# A minibinder against a bacterial YbjN domain-containing protein

Target sequence: MEEQEKREKFERLKFLLEETRFNFFADSDKGVCLIRFGDLQNADFDTVFVYLQGSEFDIIVATLTLLDGEKGYRYPREVYEECLKFNKKVALLKTQFDERYGDIDISYETWLATLPENLEMGIELLVSHGDAFAGELKKMLAGSKVGE

Starting binder: MEYFNPHEDRDRFEVMLEIYDKYEDLSIKYKLVFEYNKKDKSVTARNKDGLEVTYYKGGKVTRTSKVDPEEVEIIAKAMSSFFIEIVEKFQ

This is the structural model for those sequences.
């Protein structure tokens, strides 16, 4: 029964994404949709992963990995500070550090009850601001090595 | 709440994206969404124009489409190839 409700909510997510301009691949076994963006310049991944979260499976999360890491890796303090500044300045989006894998990600979250046009715009903002921010982070990391 | 991280299944998603890339031009041309369903052992392509083509293990093809039959045949051939690649990689 709980699994049936999860499947129904994932069908709703797929329906919403089908009403956007994005072509995507649905992995129904993992409950995730994959959207390729072939024109990113800076982010380490070029795929947005879209899935459901929350105890009622009613929160859409779209995520993009900006800096790919590895378990145990930690960034210079100024990287985390820039993430916090980004979170303060930019609406609807949040950057995060996933200590399990050592990566900096960016996400957009909204309710499953949302409209397709809102989801489409949110994913577009995620990608455009995320890729730009990844570039800023990479310049900072490269400058840090040089300016030692 | 746990956040999804592709590192948990990176190899799986890298393979899926490689397969998806081979069909990206077709996906753009016909505005297709692709779906792999391991439980049903099938792959599906569909769009907003009412096209839906599903290829199952064993060669069964179902269609719920009022779209041009020639387009459906092009997509059905692509889906059979897509399914074979998925099955060979993920069993």

The 91-residue binder lays helix 1 across a target sheet bearing Phe25, Val32, Leu34, Arg36 and Phe49. Its strand 1 pairs with the sheet's edge at target Phe24 to Ser28, and its N-terminus reaches target Tyr51 and Tyr101.

All structures and outcomes here are computed, and none is measured. Every swap is in the binder, and each mutant is compared with the parent sequence, the best design so far.

## The sheet edge and its loops

The predicted outcome of I28H with K48V is a loss of binding. His28 gains a hydrogen bond to target Asn23, but Val48 only grazes target Glu18 and Glu19, where lysine rested against Glu19. That poorer contact may outweigh the new bond.

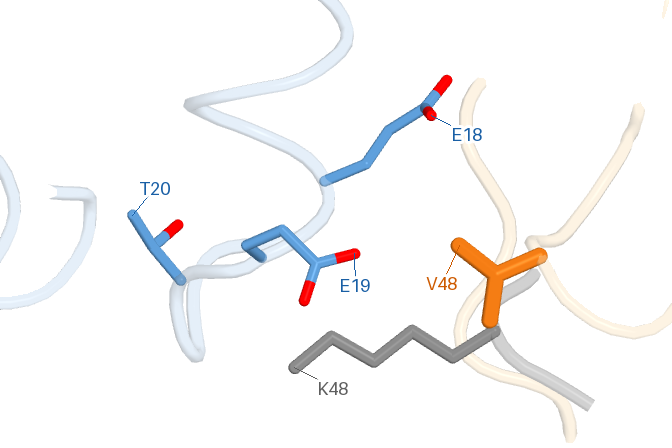
K48V near target Glu18, Glu19 and Thr20, with the old side chain gray, the new orange and target residues blue. Here and below, any dashes link polar atoms that lie close in one sampled model; only those that persist from model to model count as bonds in the text.

With Y20F, V33A, K38E and K48L in place, the modelled target is engaged better than by the parent sequence. Phe20 gives up a hydrogen bond to target Asn23 and contact with Arg36, but packs against Asn23, Phe24 and Phe25. Ala33 still meets target Phe24, Glu38 adds a backbone hydrogen bond to target Asp29 despite their like charges, and Leu48 covers target Glu18 and Glu19. Nonpolar packing may help, though no swap is isolated. All four carry forward.

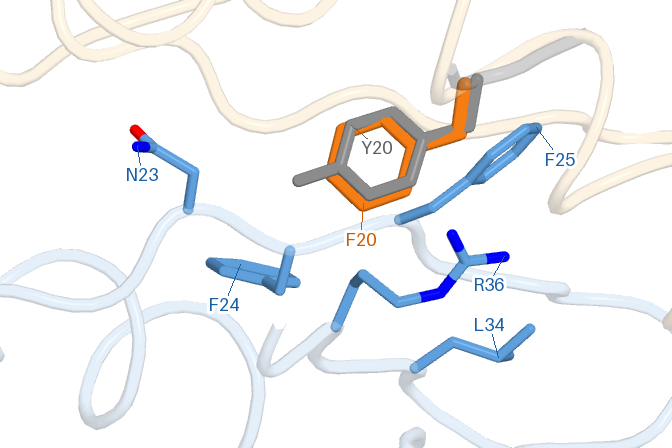
Y20F among target Asn23, Phe24, Phe25, Leu34 and Arg36.

For predicted binding, N37S is beneficial and is kept. Asparagine pressed against target Ser28, whereas serine just brushes Ser28 and Asp29. Binder Lys39 gains a backbone hydrogen bond to Asp29, suggesting that the smaller residue lets the loop settle.

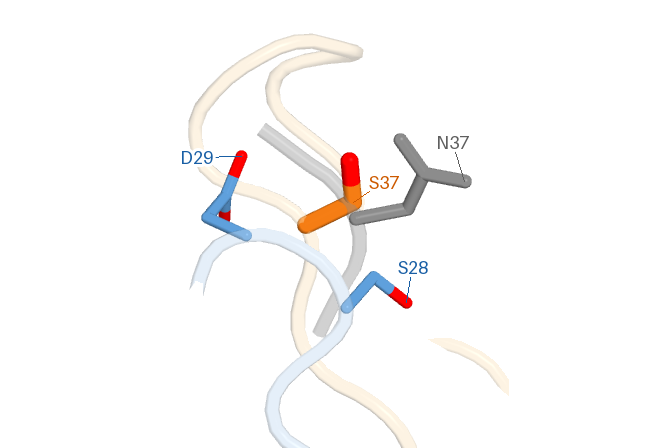
N37S beside target Ser28 and Asp29.

By the model's reckoning, the K39E mutant binds about as well as the parent sequence, which stays. Repulsion from target Arg7 becomes a salt bridge, but the new acid sits near target Asp29, so the effects may cancel.

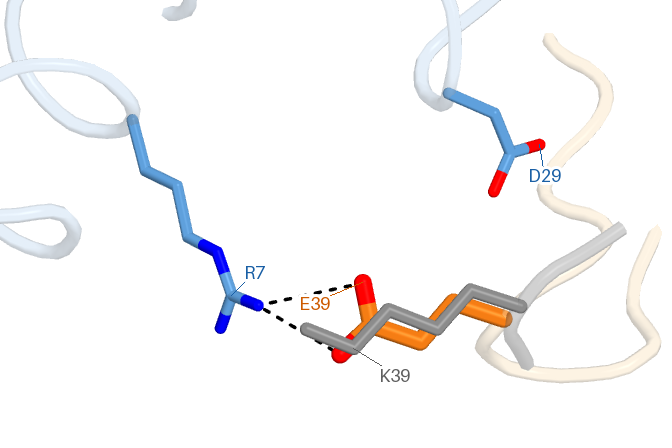
K39E with target Arg7 and Asp29.

## Helix 1 and the sheet face

The computed outcome of L17Y, D21M, E38K and R46Y is a large loss of binding. Tyr17 lacks leucine's contact with target Thr47, while Lys38 keeps the backbone bond to target Asp29. Met21 and Tyr46 forfeit salt bridges to target Arg36 and Glu18 respectively, a plausible cost.

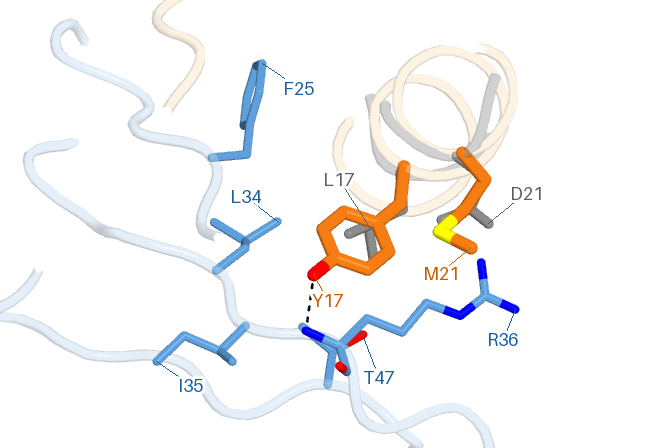
L17Y and D21M near target Phe25, Leu34, Arg36 and Thr47.

With E18D and S27A, the target is predicted to be engaged better, and both join the parent sequence. Binder Asp18 forms a salt bridge to target Arg36, where glutamate had no stable contact. Ala27 packs against target Asn23 and bonds to it through the backbone, where serine hardly reached. Either could explain the gain.

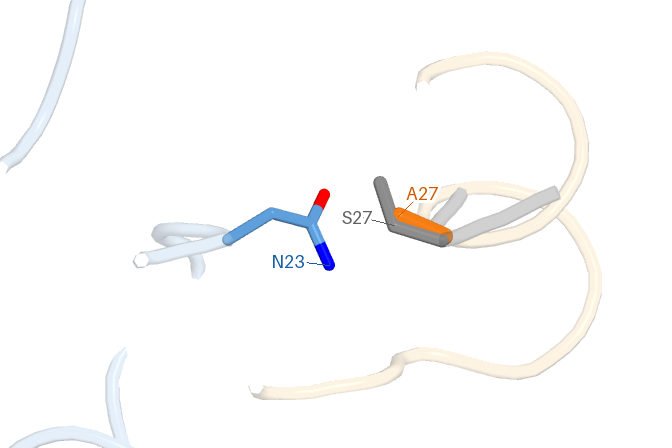
S27A beside target Asn23.

For modelled binding, E2L with D18L is harmful. Leu2 keeps the backbone bond to target Gln53 but loses a salt bridge to Arg100, and Leu18 loses the bridge to target Arg36. Leucine cannot pair with either arginine, which probably matters.

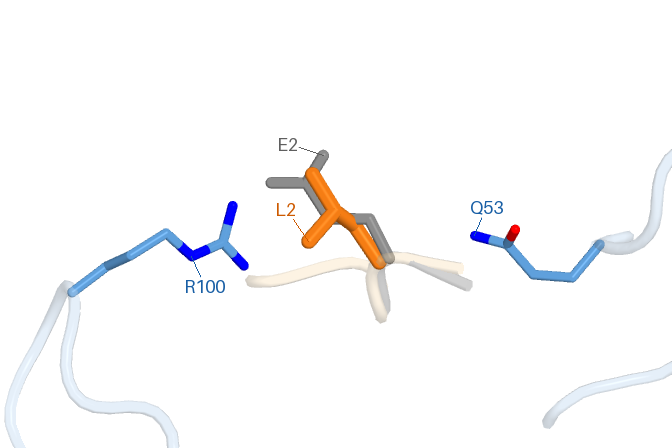
E2L with target Gln53 and Arg100.

The model rates the M16F, K41Q mutant a stronger binder, making it the parent sequence. Phe16 meets target Phe25 and Asp27, as methionine did, and position 41 has no lasting target contact either way. The contacts leave the gain unexplained, though a rigid ring may fit Phe25 better.

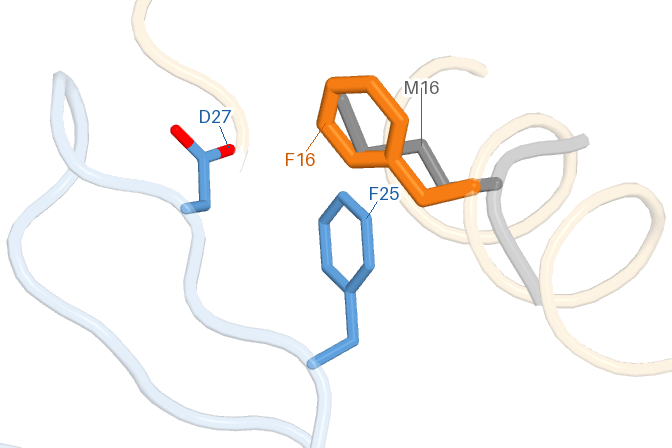
M16F against target Phe25 and Asp27.

The predicted outcome of F13L is a large loss of binding. Leucine retains target Leu34 and Phe49 but misses Asp27, Lys30 and Val32, and the binder's N-terminus loses its hold on target Gln53. The full ring appears necessary to fill this hollow.

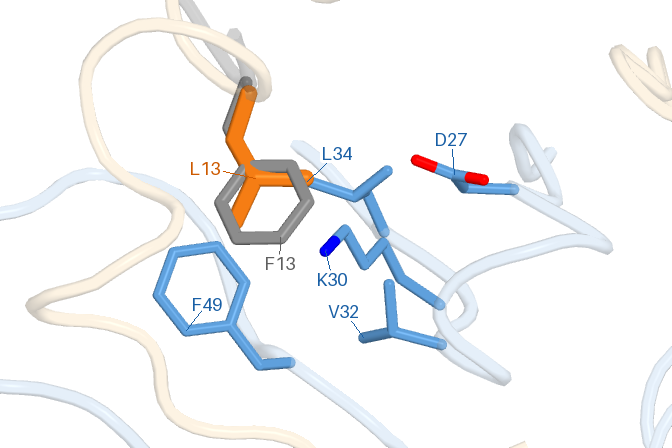
F13L among target Asp27, Lys30, Val32, Leu34 and Phe49.

With F13V and F16Y, the modelled target is engaged far worse. Valine sheds the same contacts as leucine did. Tyr16 adds a hydrogen bond to target Asp27, but binder Arg12 loses its salt bridges to Asp27 and Asp29. Shrinking position 13 again looks costly, though tyrosine may contribute.

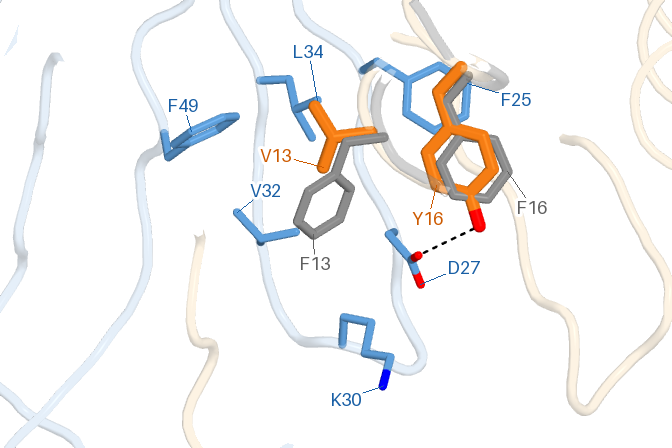
F13V and F16Y near target Phe25, Asp27, Val32, Leu34 and Phe49.

## The paired strand and the flanks

For predicted binding, the combination M1Y, N5H, E35S and R46Y is harmful. Tyr1 adds contact with target Gly54, and His5 hydrogen-bonds to target Arg100 instead of Asp98. Ser35 replaces a salt bridge to target Lys14 with a hydrogen bond, while Tyr46 gives up bridges to target Glu11 and Glu18. The charged target helix seems to prefer charged partners.

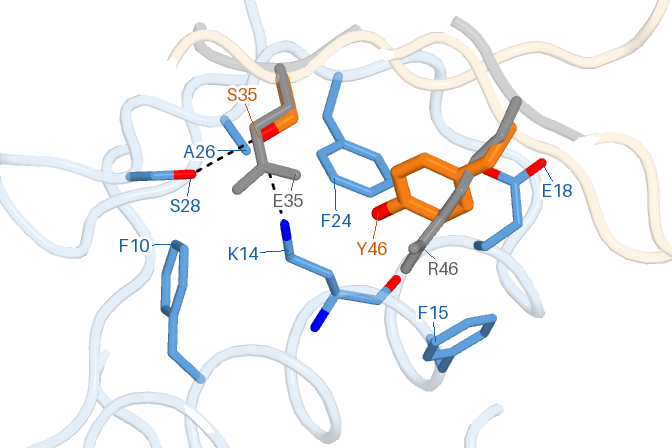
R46Y and E35S near target Lys14, Phe15, Glu18 and Ser28.

By the model's reckoning, the L17I, A33Y mutant binds more weakly. Ile17 keeps leucine's partners, target Leu34, Arg36 and Thr47. Tyr33 extends beyond target Phe24 to Lys14 and Glu18, and may crowd out binder Arg46, whose bridge to Glu18 disappears.

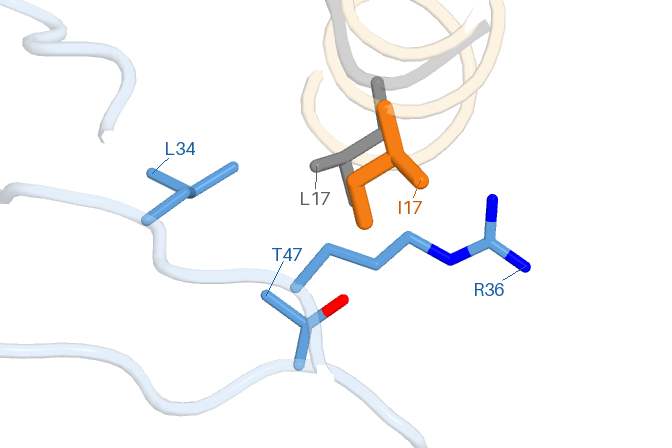
L17I against target Leu34, Arg36 and Thr47.

The computed outcome of E35W with S37Y is a large loss of binding. Trp35 spreads onto target Glu11 and Phe15 but surrenders the salt bridge to Lys14 and hydrogen bond to Ser28. Tyr37 bonds to target Glu11 and Lys14, while binder Arg46 loses its bridge to Glu11. Bulky rings apparently substitute poorly for these charge pairs.

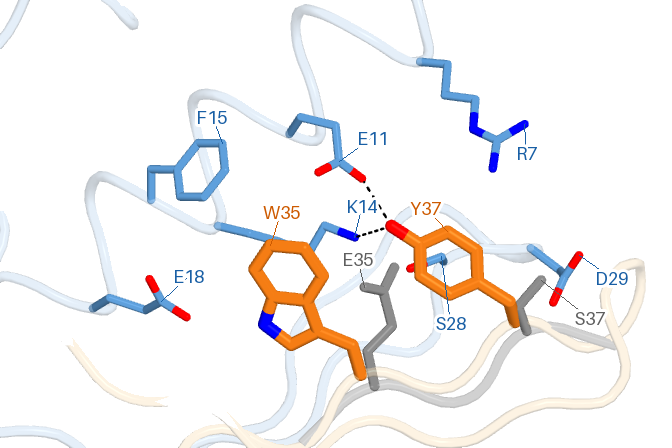
E35W and S37Y near target Glu11, Lys14, Phe15 and Ser28.

With F16Y and K31F, the target is predicted to be engaged far worse. Tyr16 still meets target Phe25 and Asp27, and Phe31 loses lysine's faint contact with target Asn23. These small changes hardly explain the drop, although binder Arg46 also loses its bridges to target Glu11 and Glu18.

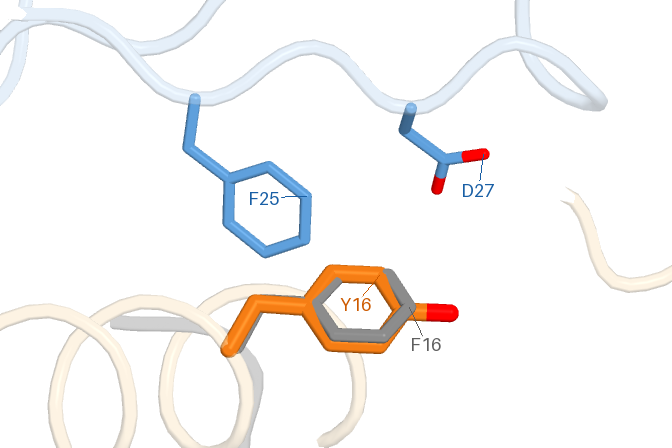
F16Y against target Phe25 and Asp27.

For modelled binding, the set F4M, P6A, K39N and L48R is harmful. Met4 keeps target Val32 and Tyr51 but loses Phe49, while Ala6 retains proline's partners, target Phe45 and Phe49. Asn39 adds a hydrogen bond to target Asp29, and Arg48 bridges to target Glu19 but leaves Glu18. Thinner hydrophobic packing may outweigh the polar gains.

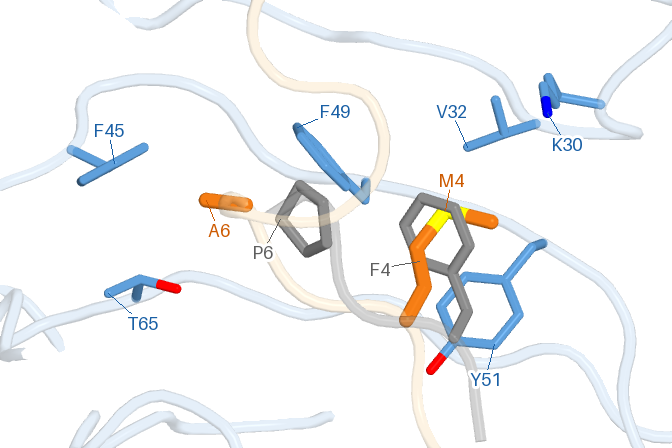
F4M and P6A near target Val32, Phe45, Phe49 and Tyr51.

## Along helix 1

The model rates the R12Q, F16W mutant a far weaker binder. Gln12 loses the salt bridges to target Asp27 and Asp29 and only skims Lys30. Trp16 keeps target Phe25 but not Asp27. Lost charge and an oversized ring are both plausible causes.

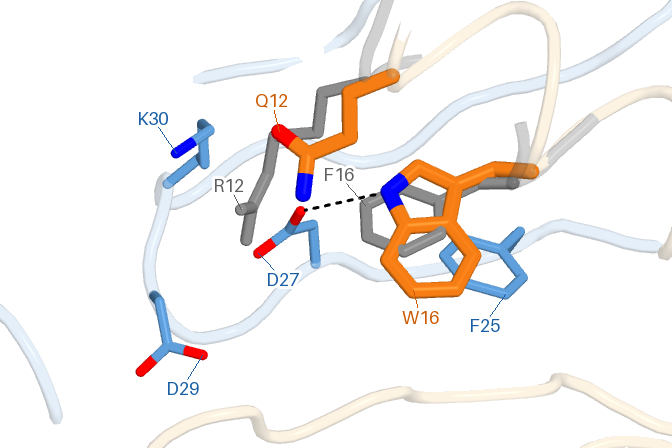
F16W and R12Q near target Phe25, Asp27, Asp29 and Lys30.

The predicted outcome of P6L with E38N is a large loss of binding. Leu6 still meets target Phe45 and Phe49, and Asn38 keeps the backbone bond to target Asp29, so direct contacts explain little. Proline may shape the start of helix 1, since binder Arg10 now leaves Phe45.

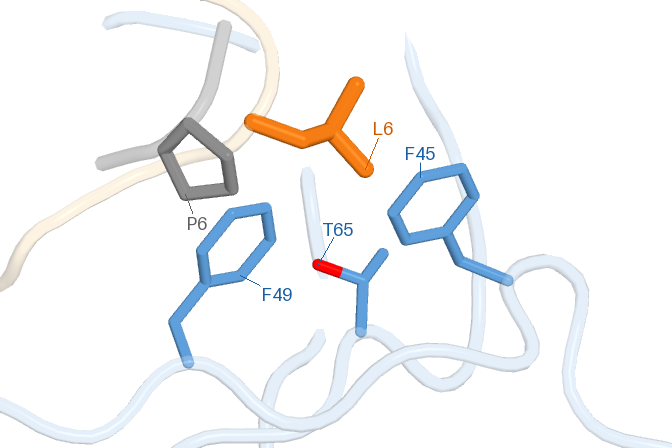
P6L near target Phe45, Phe49 and Thr65.

With L17M and F34I, the modelled target is engaged better, and both are kept. Met17 leaves target Thr47, retains Leu34 and Arg36, and adds a backbone hydrogen bond to Arg36, which binder Asp18 also bridges. Ile34 preserves the strand pairing and contact with target Phe25. Methionine's flexibility or isoleucine's strand preference could be responsible.

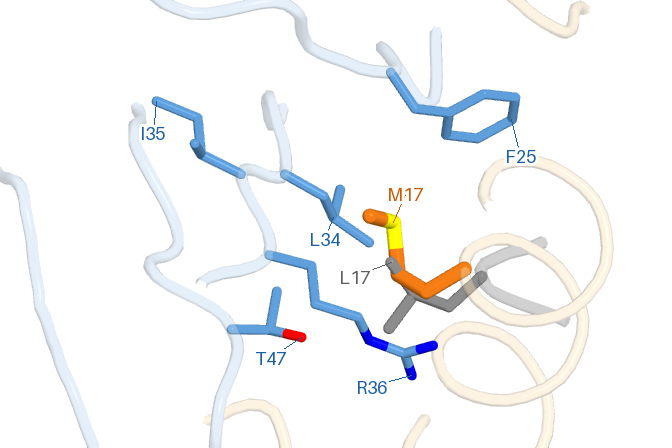
L17M near target Phe25, Leu34, Arg36 and Thr47.

## What the target wants

This mutant is the best overall, with a confidently modelled interface and predicted binding far better than the start.

Final binder: MEYFNPHEDRDRFEVFMDIFDKYEDLAIKYKLAIEYSEKDQSVTARNLDGLEVTYYKGGKVTRTSKVDPEEVEIIAKAMSSFFIEIVEKFQ

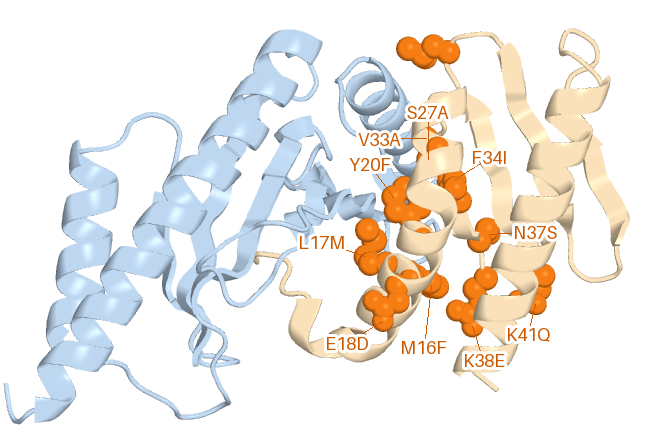
The final complex, with the target pale blue, the binder pale orange and changed side chains as orange spheres.

The predictions favor a hydrophobic core, most clearly binder Phe13 over target Val32, Leu34 and Phe49. Binder Phe16, Phe20 and Ile34 surround target Phe25, Met17 lies on target Leu34, and Phe4 and Pro6 cover target Phe49. Binder positions 34 and 36 pair with the sheet edge through their backbones, and small residues appear to suit 27, 33 and 37.

Around this core, the predictions favor complementary charges: binder Arg12 for target Asp27 and Asp29, binder Asp18 and Asp21 for target Arg36, binder Glu35 for target Lys14, and binder Arg46 for target Glu11 and Glu18. They argue against shrinking Phe13 and, less certainly because those swaps came in groups, against tyrosine or tryptophan at 16, replacing Pro6, or trading these salt bridges for neutral bulk.